The target is a HicB-like antitoxin domain protein from Bacillota: MRKLTYLAVFEPTETGYSVYFPDLPGCVSYGEDYEEAQKQAAEALGLHVYGMEKDGDEIPIPSKVPQVDPKTASGYLVSPVTVFPDLVRNELDNRAVKTNLTIPAWLKELAEAQGVNYSKVFQAALMDYLGISQTPRQKP

The starting design is a minibinder of 69 residues: SRLERAARRQLALAERLDSRTWRLARGAVSVDGDGRPVRVPVVVPRSATPAAVRRVAELFIRSVLPRAR

Predicted starting complex, target first:
């Protein structure tokens, strides 16, 4: 199982802590205290790495001594944050997601007259087309 | 641009996230202090306050567009 650890910079603000990852431009978060900021940073890191991999981007090698942005407020802290990209991918790829569809008006009227659950019908049809016969994951 | 690519990633992430936990917000941020406000999409916790959204948006831009010569 892949494990990645990046250094995060926790920058104090009047109302909490802003967090950024020097190695990962655009990976940012905020928390009203250290505990929340750490939790949010870990979740933001997981999401950011997931998005990079979905886009086909190379994941930067973690720096041992990250370049702290000169604009960072004094009193900042640097702390390691770890992500397991395969676990995040499993959680997000198996989560139900919104998909927008357009169908002819006559078909929509017939479906509504019968009380059709569009999401249920669509998922079943897509699984059948792809040759998949799998129930939704119940756990973890 | 770099900002456009980073913003597009935020939009794509929002489509895959659990809406009970996360939401897509748009923060208005002044680049360089006196420039026009730039509105950026950022994925934030559903409970995020307007102030938190603004702070995340400001840091997002700073992280993506560092000032350099």
């Amino acid at each position: 199982m892949r494990k990645l650890t990046y250094l995060a910079v926790f920058e104090p603000t009047e109302t909490g802590y802003s967090v950024y990852f020097p190695d990962l431009p655009g990976c940012v978060s905020y928390g009203e205290d250290y505990e929340e900021a750490q939790k949010q940073a870990a979740e933001a890191l997981g999401l950011h790495v997931y998005g990079m991999e979905k886009d086909g981007d190379e994941i930067p090698i973690p720096s041992k001594v990250p370049q702290v942005d000169p604009k960072t407020a004094s009193g900042y802290l640097v702390s390691p944050v770890t992500v397991f990209p395969d676990l995040v991918r499993n959680e997000l790829d198996n989560r139900a997601v919104k998909t927008n569809l357009t169908i002819p008006a006559w078909l929509k009227e017939l479906a509504e007259a019968q009380g059709v659950n569009y999401s249920k019908v669509f998922q079943a049809a897509l699984m059948d087309y792809l040759g998949i016969s799998q129930t939704p994951r119940q756990k973890p | 641009s770099r900002l456009e690519r980073a913003a597009r990633r935020q939009l794509a992430l929002a489509e895959r996230l659990d809406s009970r936990t996360w939401r897509l917000a748009r923060g208005a941020v002044s680049v360089d202090g006196d420039g026009r406000p730039v509105r950026v999409p950022v994925v934030v916790p559903r409970s995020a306050t307007p102030a938190a959204v603004r702070r995340v948006a400001e840091l997002f831009i700073r992280s993506v567009l560092p000032r350099a010569r």

The site spans a helical face of the target, carrying Glu43, Leu47 and Tyr50, and neighboring strands carrying Tyr20, Val28 and Tyr30. The binder's first helix meets the helical face through Arg9, Leu13 and Arg16, while its second lays Leu59 and Phe60 on the strands. All structures and binding outcomes here are computed predictions, not laboratory measurements. Each mutant is made from, and compared with, the best design so far, called the baseline.

Gln10→Phe/Leu13→Ala/Pro45→Arg is computed to be strongly unfavorable. In the baseline, binder Leu13 rests on target Leu47, while Gln10 and Pro45 only graze target Gly26 and Gln40. Shortening the leucine plausibly removes a hydrophobic support, but the mutant cannot be placed reliably on the target, and the three mutations cannot be judged separately.

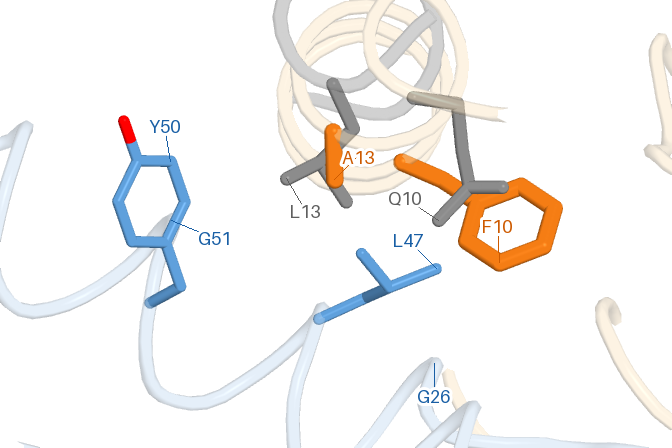
Leu13→Ala and Gln10→Phe near target Gly26, Leu47, Tyr50 and Gly51, with old side chains gray, new ones orange and target residues blue. Here and below, any dashes link polar atoms that lie close in one sampled model; the text follows the consensus of the predictions, so the two can differ.

Ser63→Asn is predicted to be harmful. Like the serine, the asparagine hydrogen-bonds to the backbone of target Gly26, and it adds packing on target Pro25. The contacts do not explain the loss, though the longer amide may fit less comfortably against the backbone.

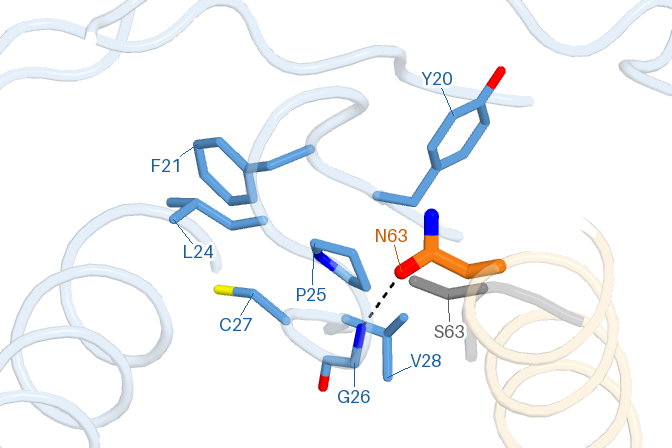
Ser63→Asn beside target Tyr20, Pro25 and Gly26.

For Asp18→Glu/Phe60→Leu, the predicted effect is negative. Binder Asp18 forms a salt bridge with target Arg95, which glutamate fails to keep despite having the same charge. Leucine at 60 retains the phenylalanine's contact with target Val28 but not with Gly26. Binder Arg16 also loses its bonds to target Tyr50 and Asp93, and new polar contacts elsewhere apparently do not compensate.

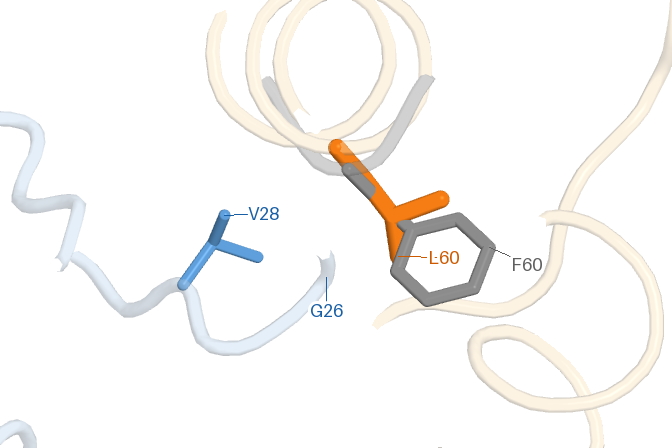
Phe60→Leu near target Gly26 and Val28.

Trp22→Arg is predicted to be harmless but no improvement, so the baseline stands. The tryptophan lies against target Glu43 and Leu47. Arginine gives up Leu47 for a salt bridge with Glu43 and a hydrogen bond to target Gln40, suggesting that polar contacts can replace the ring here.

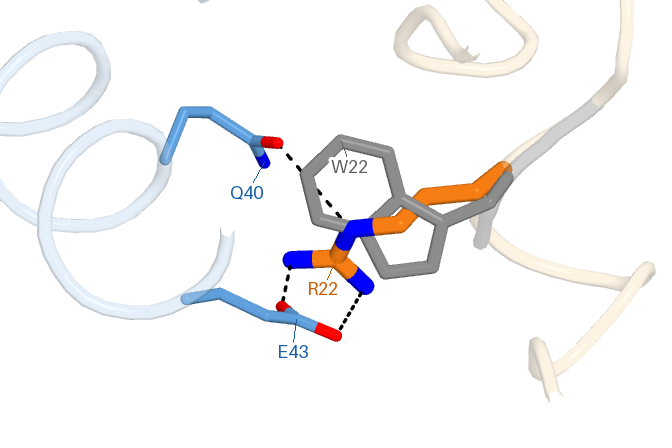
Trp22→Arg with target Gln40 and Glu43, the old binder laid onto the new pose.

Trp22→His/Phe60→Tyr/Ser63→Trp is computed to be very unfavorable. Histidine trades the packing on target Glu43 and Leu47 for a hydrogen bond to Gln40, and tyrosine keeps the phenylalanine's partners. The new tryptophan spreads over target Tyr20, Pro22, Pro25 and Asp69 but lacks the serine's bond to Gly26. Burying a backbone group without its partner could be costly, although the other mutations may contribute.

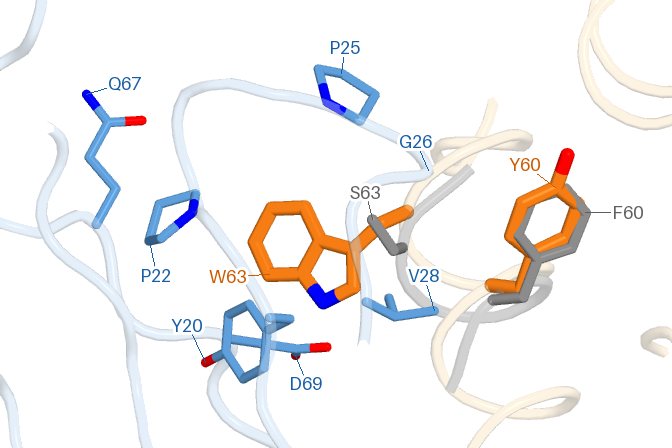
Ser63→Trp and Phe60→Tyr among target Tyr20, Pro22, Pro25, Gly26, Val28 and Asp69.

Arg20→Lys/Trp22→Ser/Ser63→Thr is predicted to be helpful and becomes the baseline. Neither residue at binder position 20 holds a steady contact, and Ser22, unlike the tryptophan, only brushes target Gln40 and Glu43. Threonine preserves the hydrogen bond to target Gly26 and, with its extra methyl group, packs on Tyr20 and Pro25. That is an attractive explanation, but the gain belongs to the three mutations together.

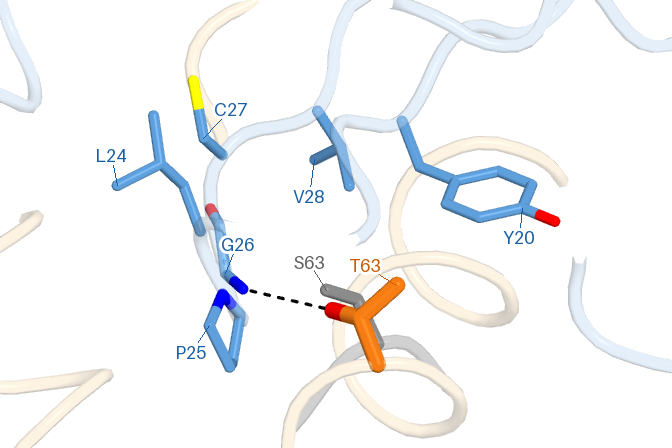
Ser63→Thr beside target Tyr20, Pro25 and Gly26.

The predicted effect of Thr21→Asn/Leu59→Trp is strongly negative, and no dependable binding pose emerges. In the baseline, binder Thr21 lies at the fringe of target Gln40 and Glu43, whereas Leu59 nestles among target Ser18, Val19, Tyr20 and Val28. An indole ring may simply be too large for that space.

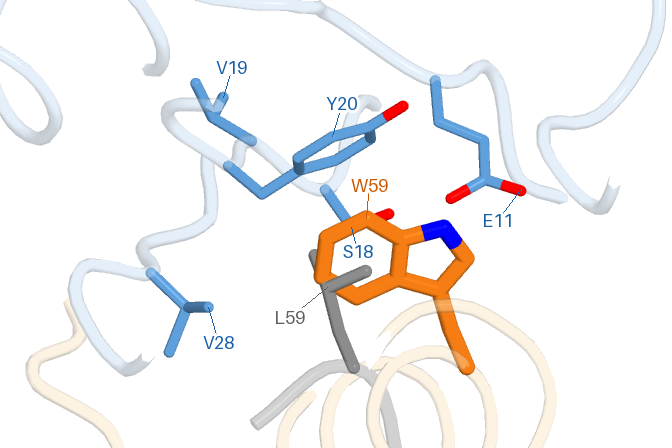
Leu59→Trp near target Ser18, Val19, Tyr20 and Val28, the mutant laid onto the earlier design's pose.

Arg55→Ala/Phe60→Asp is predicted to be very harmful. Binder Arg55 packs against target Thr13, and Phe60 covers target Gly26 and Val28; neither replacement keeps a steady contact. A carboxylate is a poor match for a nonpolar patch, which probably accounts for part of the loss.

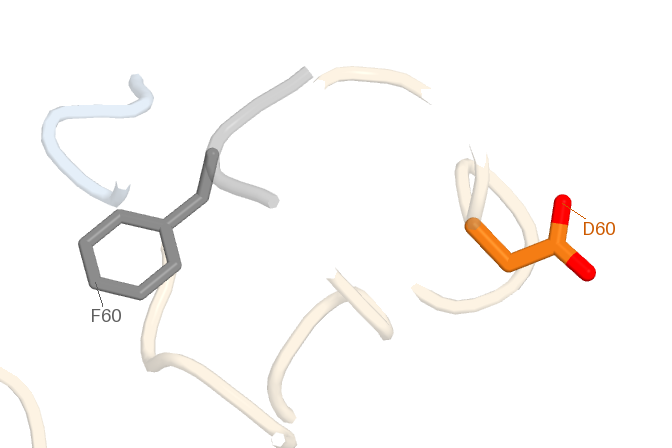
Phe60→Asp, the old binder laid onto the new pose, with no target residue close enough to draw.

Leu13→Asp/Phe60→Ser is computed to be unfavorable. Binder Leu13 packs on target Leu47 and Tyr50 in this baseline, but aspartate hardly reaches them. Serine at 60 keeps only target Val28, and binder Arg16 loses its hydrogen bond to Tyr50. Small polar groups likely leave both hydrophobic patches poorly covered.

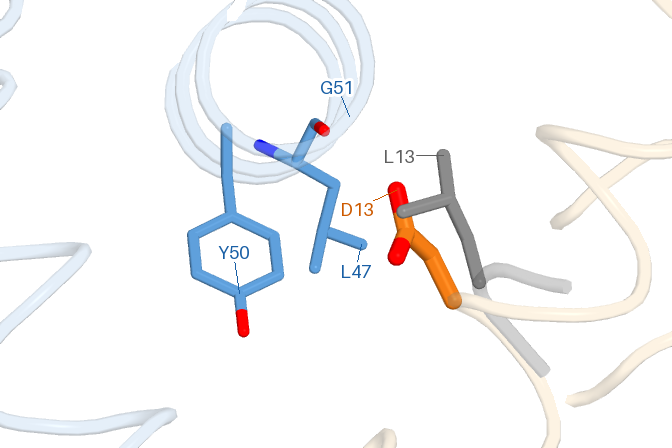
Leu13→Asp opposite target Leu47, Tyr50 and Gly51.

For Leu13→Met/Leu17→Phe, the predicted effect is negative. Methionine keeps the leucine's partners, target Leu47 and Tyr50, and phenylalanine packs on Leu47, which Leu17 only skims. Although new hydrogen bonds form nearby, the one from binder Arg16 to Tyr50 disappears. Added bulk may disturb the seating of the first helix.

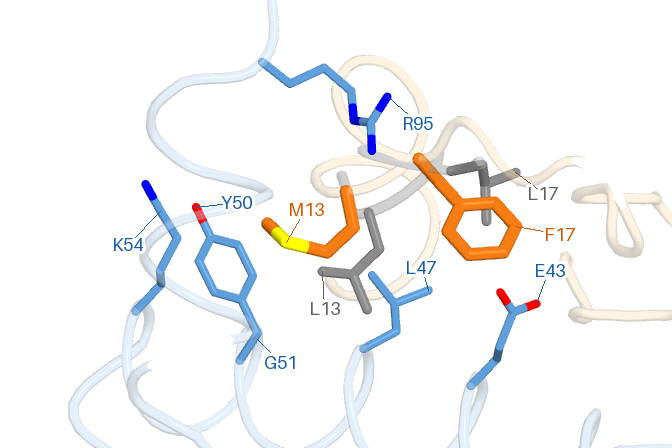
Leu13→Met and Leu17→Phe near target Leu47, Tyr50 and Arg95.

Ser19→Gly is computed to be favorable and is carried forward. Neither residue steadily contacts the target, but the neighbors change: binder Leu17 settles on target Leu47, and binder Lys20 packs on target Glu43 and forms a salt bridge with Glu91. Binder Leu13 loses target Tyr50, and the Arg16 backbone releases target Arg95. Glycine permits backbone angles that other residues disfavor, so it probably lets this loop take a better shape.

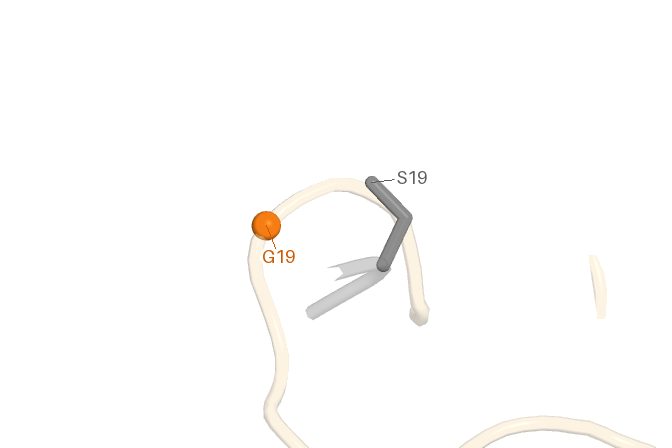
Ser19→Gly, with no target residue close enough to draw.

Lys20→Arg is predicted to be harmful. The charge is conserved, yet arginine loses the lysine's contacts with target Glu43 and Glu91 and lies near the like-charged target Arg95. Hydrogen bonds from binder Thr21 to target Gln40, and from the Thr21 and Ser22 backbone to Glu43, vanish too. The larger guanidinium group seems to unsettle the loop.

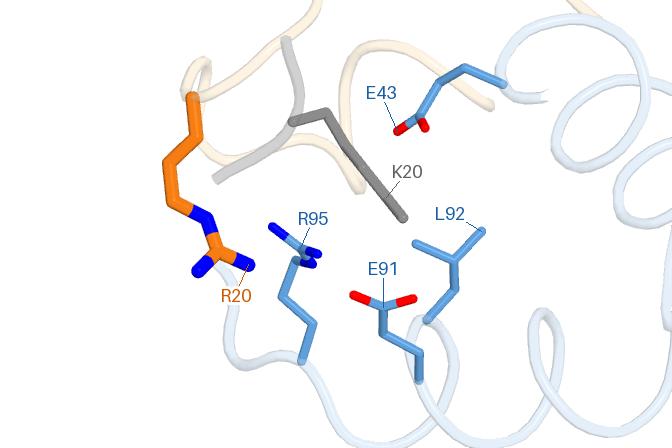
Lys20→Arg among target Glu43, Glu91, Leu92 and Arg95.

The predicted effect of Gly27→Val/Val43→Leu is positive, and both mutations enter the baseline. Binder position 27 makes no steady target contact before or after, and position 43 still only grazes target Val28 and Leu47. Binder Leu13, however, regains target Tyr50. Both mutations lie in strands and may firm up the binder's own fold, but the contacts leave the cause open.

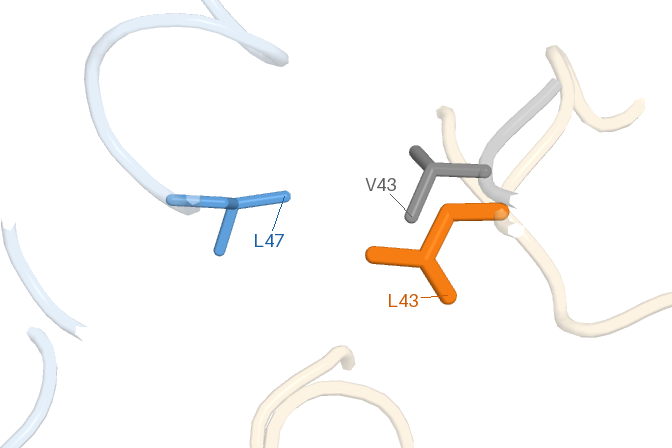
Val43→Leu near target Leu47.

Thr21→Arg/Pro45→Lys/Arg62→Trp is computed to be strongly unfavorable. Arginine at 21 loses the threonine's hydrogen bonds to target Gln40 and Glu43. Lysine exchanges the proline's packing on target Tyr30 and Gln40 for a salt bridge with Glu36. Tryptophan lies against target Tyr20, Pro22 and residues 67 to 69, but forfeits the salt bridges from Arg62 to target Glu11 and Asp69. The binder shifts and its Lys20 disengages, so the new contacts appear to be poor substitutes.

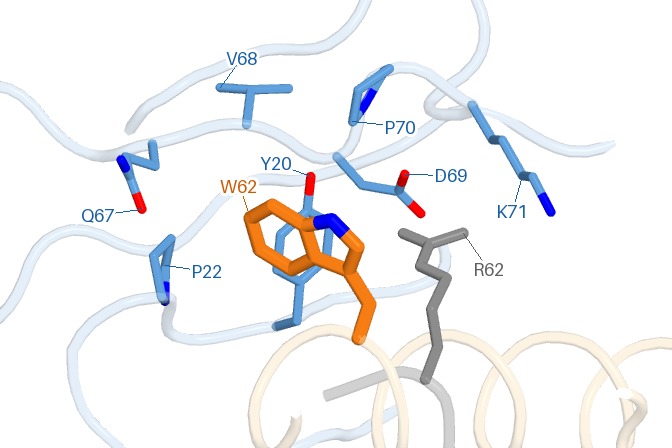
Arg62→Trp among target Tyr20, Pro22, Gln67, Val68, Asp69 and Lys71.

Lys20→Gln is predicted to be neutral, and lysine is retained. Glutamine still packs on target Glu43 and replaces the salt bridge to Glu91 with a hydrogen bond. Taken with the arginine mutant, this suggests that fit and hydrogen bonding matter more here than positive charge.

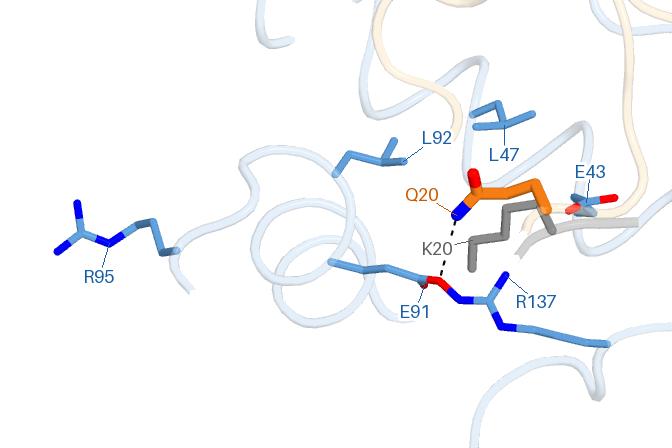
Lys20→Gln near target Glu43, Glu91 and Arg95.

Arg9→Glu/Asp18→Leu/Thr21→Ser is predicted to be very harmful. Binder Arg9 lies over target Gly51 and Met52 and pairs with Asp55 and Asp57; glutamate, probably repelled by those acids, keeps none of this. Leu18 has only slight contact with target Arg95, where the aspartate packed, and Ser21 loses the threonine's hydrogen bonds. Binder Arg5 and Arg16 also part from target Asp57 and Tyr50, respectively.

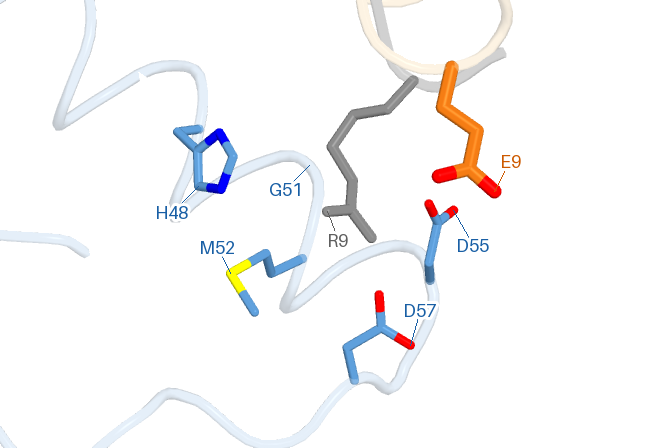
Arg9→Glu opposite target Gly51, Met52, Asp55 and Asp57.

The best design carries Ser19→Gly/Arg20→Lys/Trp22→Ser/Gly27→Val/Val43→Leu/Ser63→Thr. It has a confidently modelled interface and is predicted to bind far better than the starting design: SRLERAARRQLALAERLDGKTSRLARVAVSVDGDGRPVRVPVLVPRSATPAAVRRVAELFIRTVLPRAR

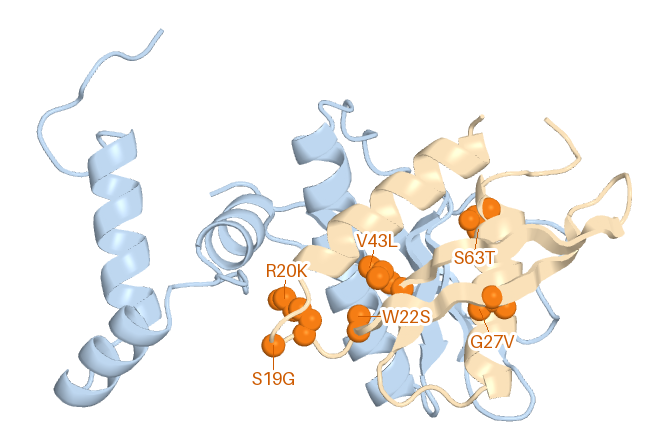
The final complex, with the target pale blue, the binder pale orange and side chains that differ from the start as orange spheres.

Against this target, the predictions favor hydrophobic contacts bordered by well-matched polar groups, although many positions were changed only in combination. The binder's first helix is best served by leucine at 13 on target Leu47 and Tyr50, arginine at 16 bonding to Tyr50, and arginines at 5 and 9 facing the acidic patch of target Asp55 and Asp57. On the second helix, the favored residues are leucine at 59 and phenylalanine at 60 over target Val28, arginine at 62 toward target Glu11 and Asp69, and a small hydroxyl side chain at 63 for the backbone of target Gly26. Between the helices, the predictions favor glycine at 19, lysine or glutamine at 20 reaching target Glu91, and threonine at 21 bonding to target Gln40 and Glu43; position 22 does not need an aromatic ring. They disfavor asparagine at 63, arginine at 20 in the glycine-containing loop, and combinations that put acids at 9, 13 or 60 or tryptophan at 59, 62 or 63.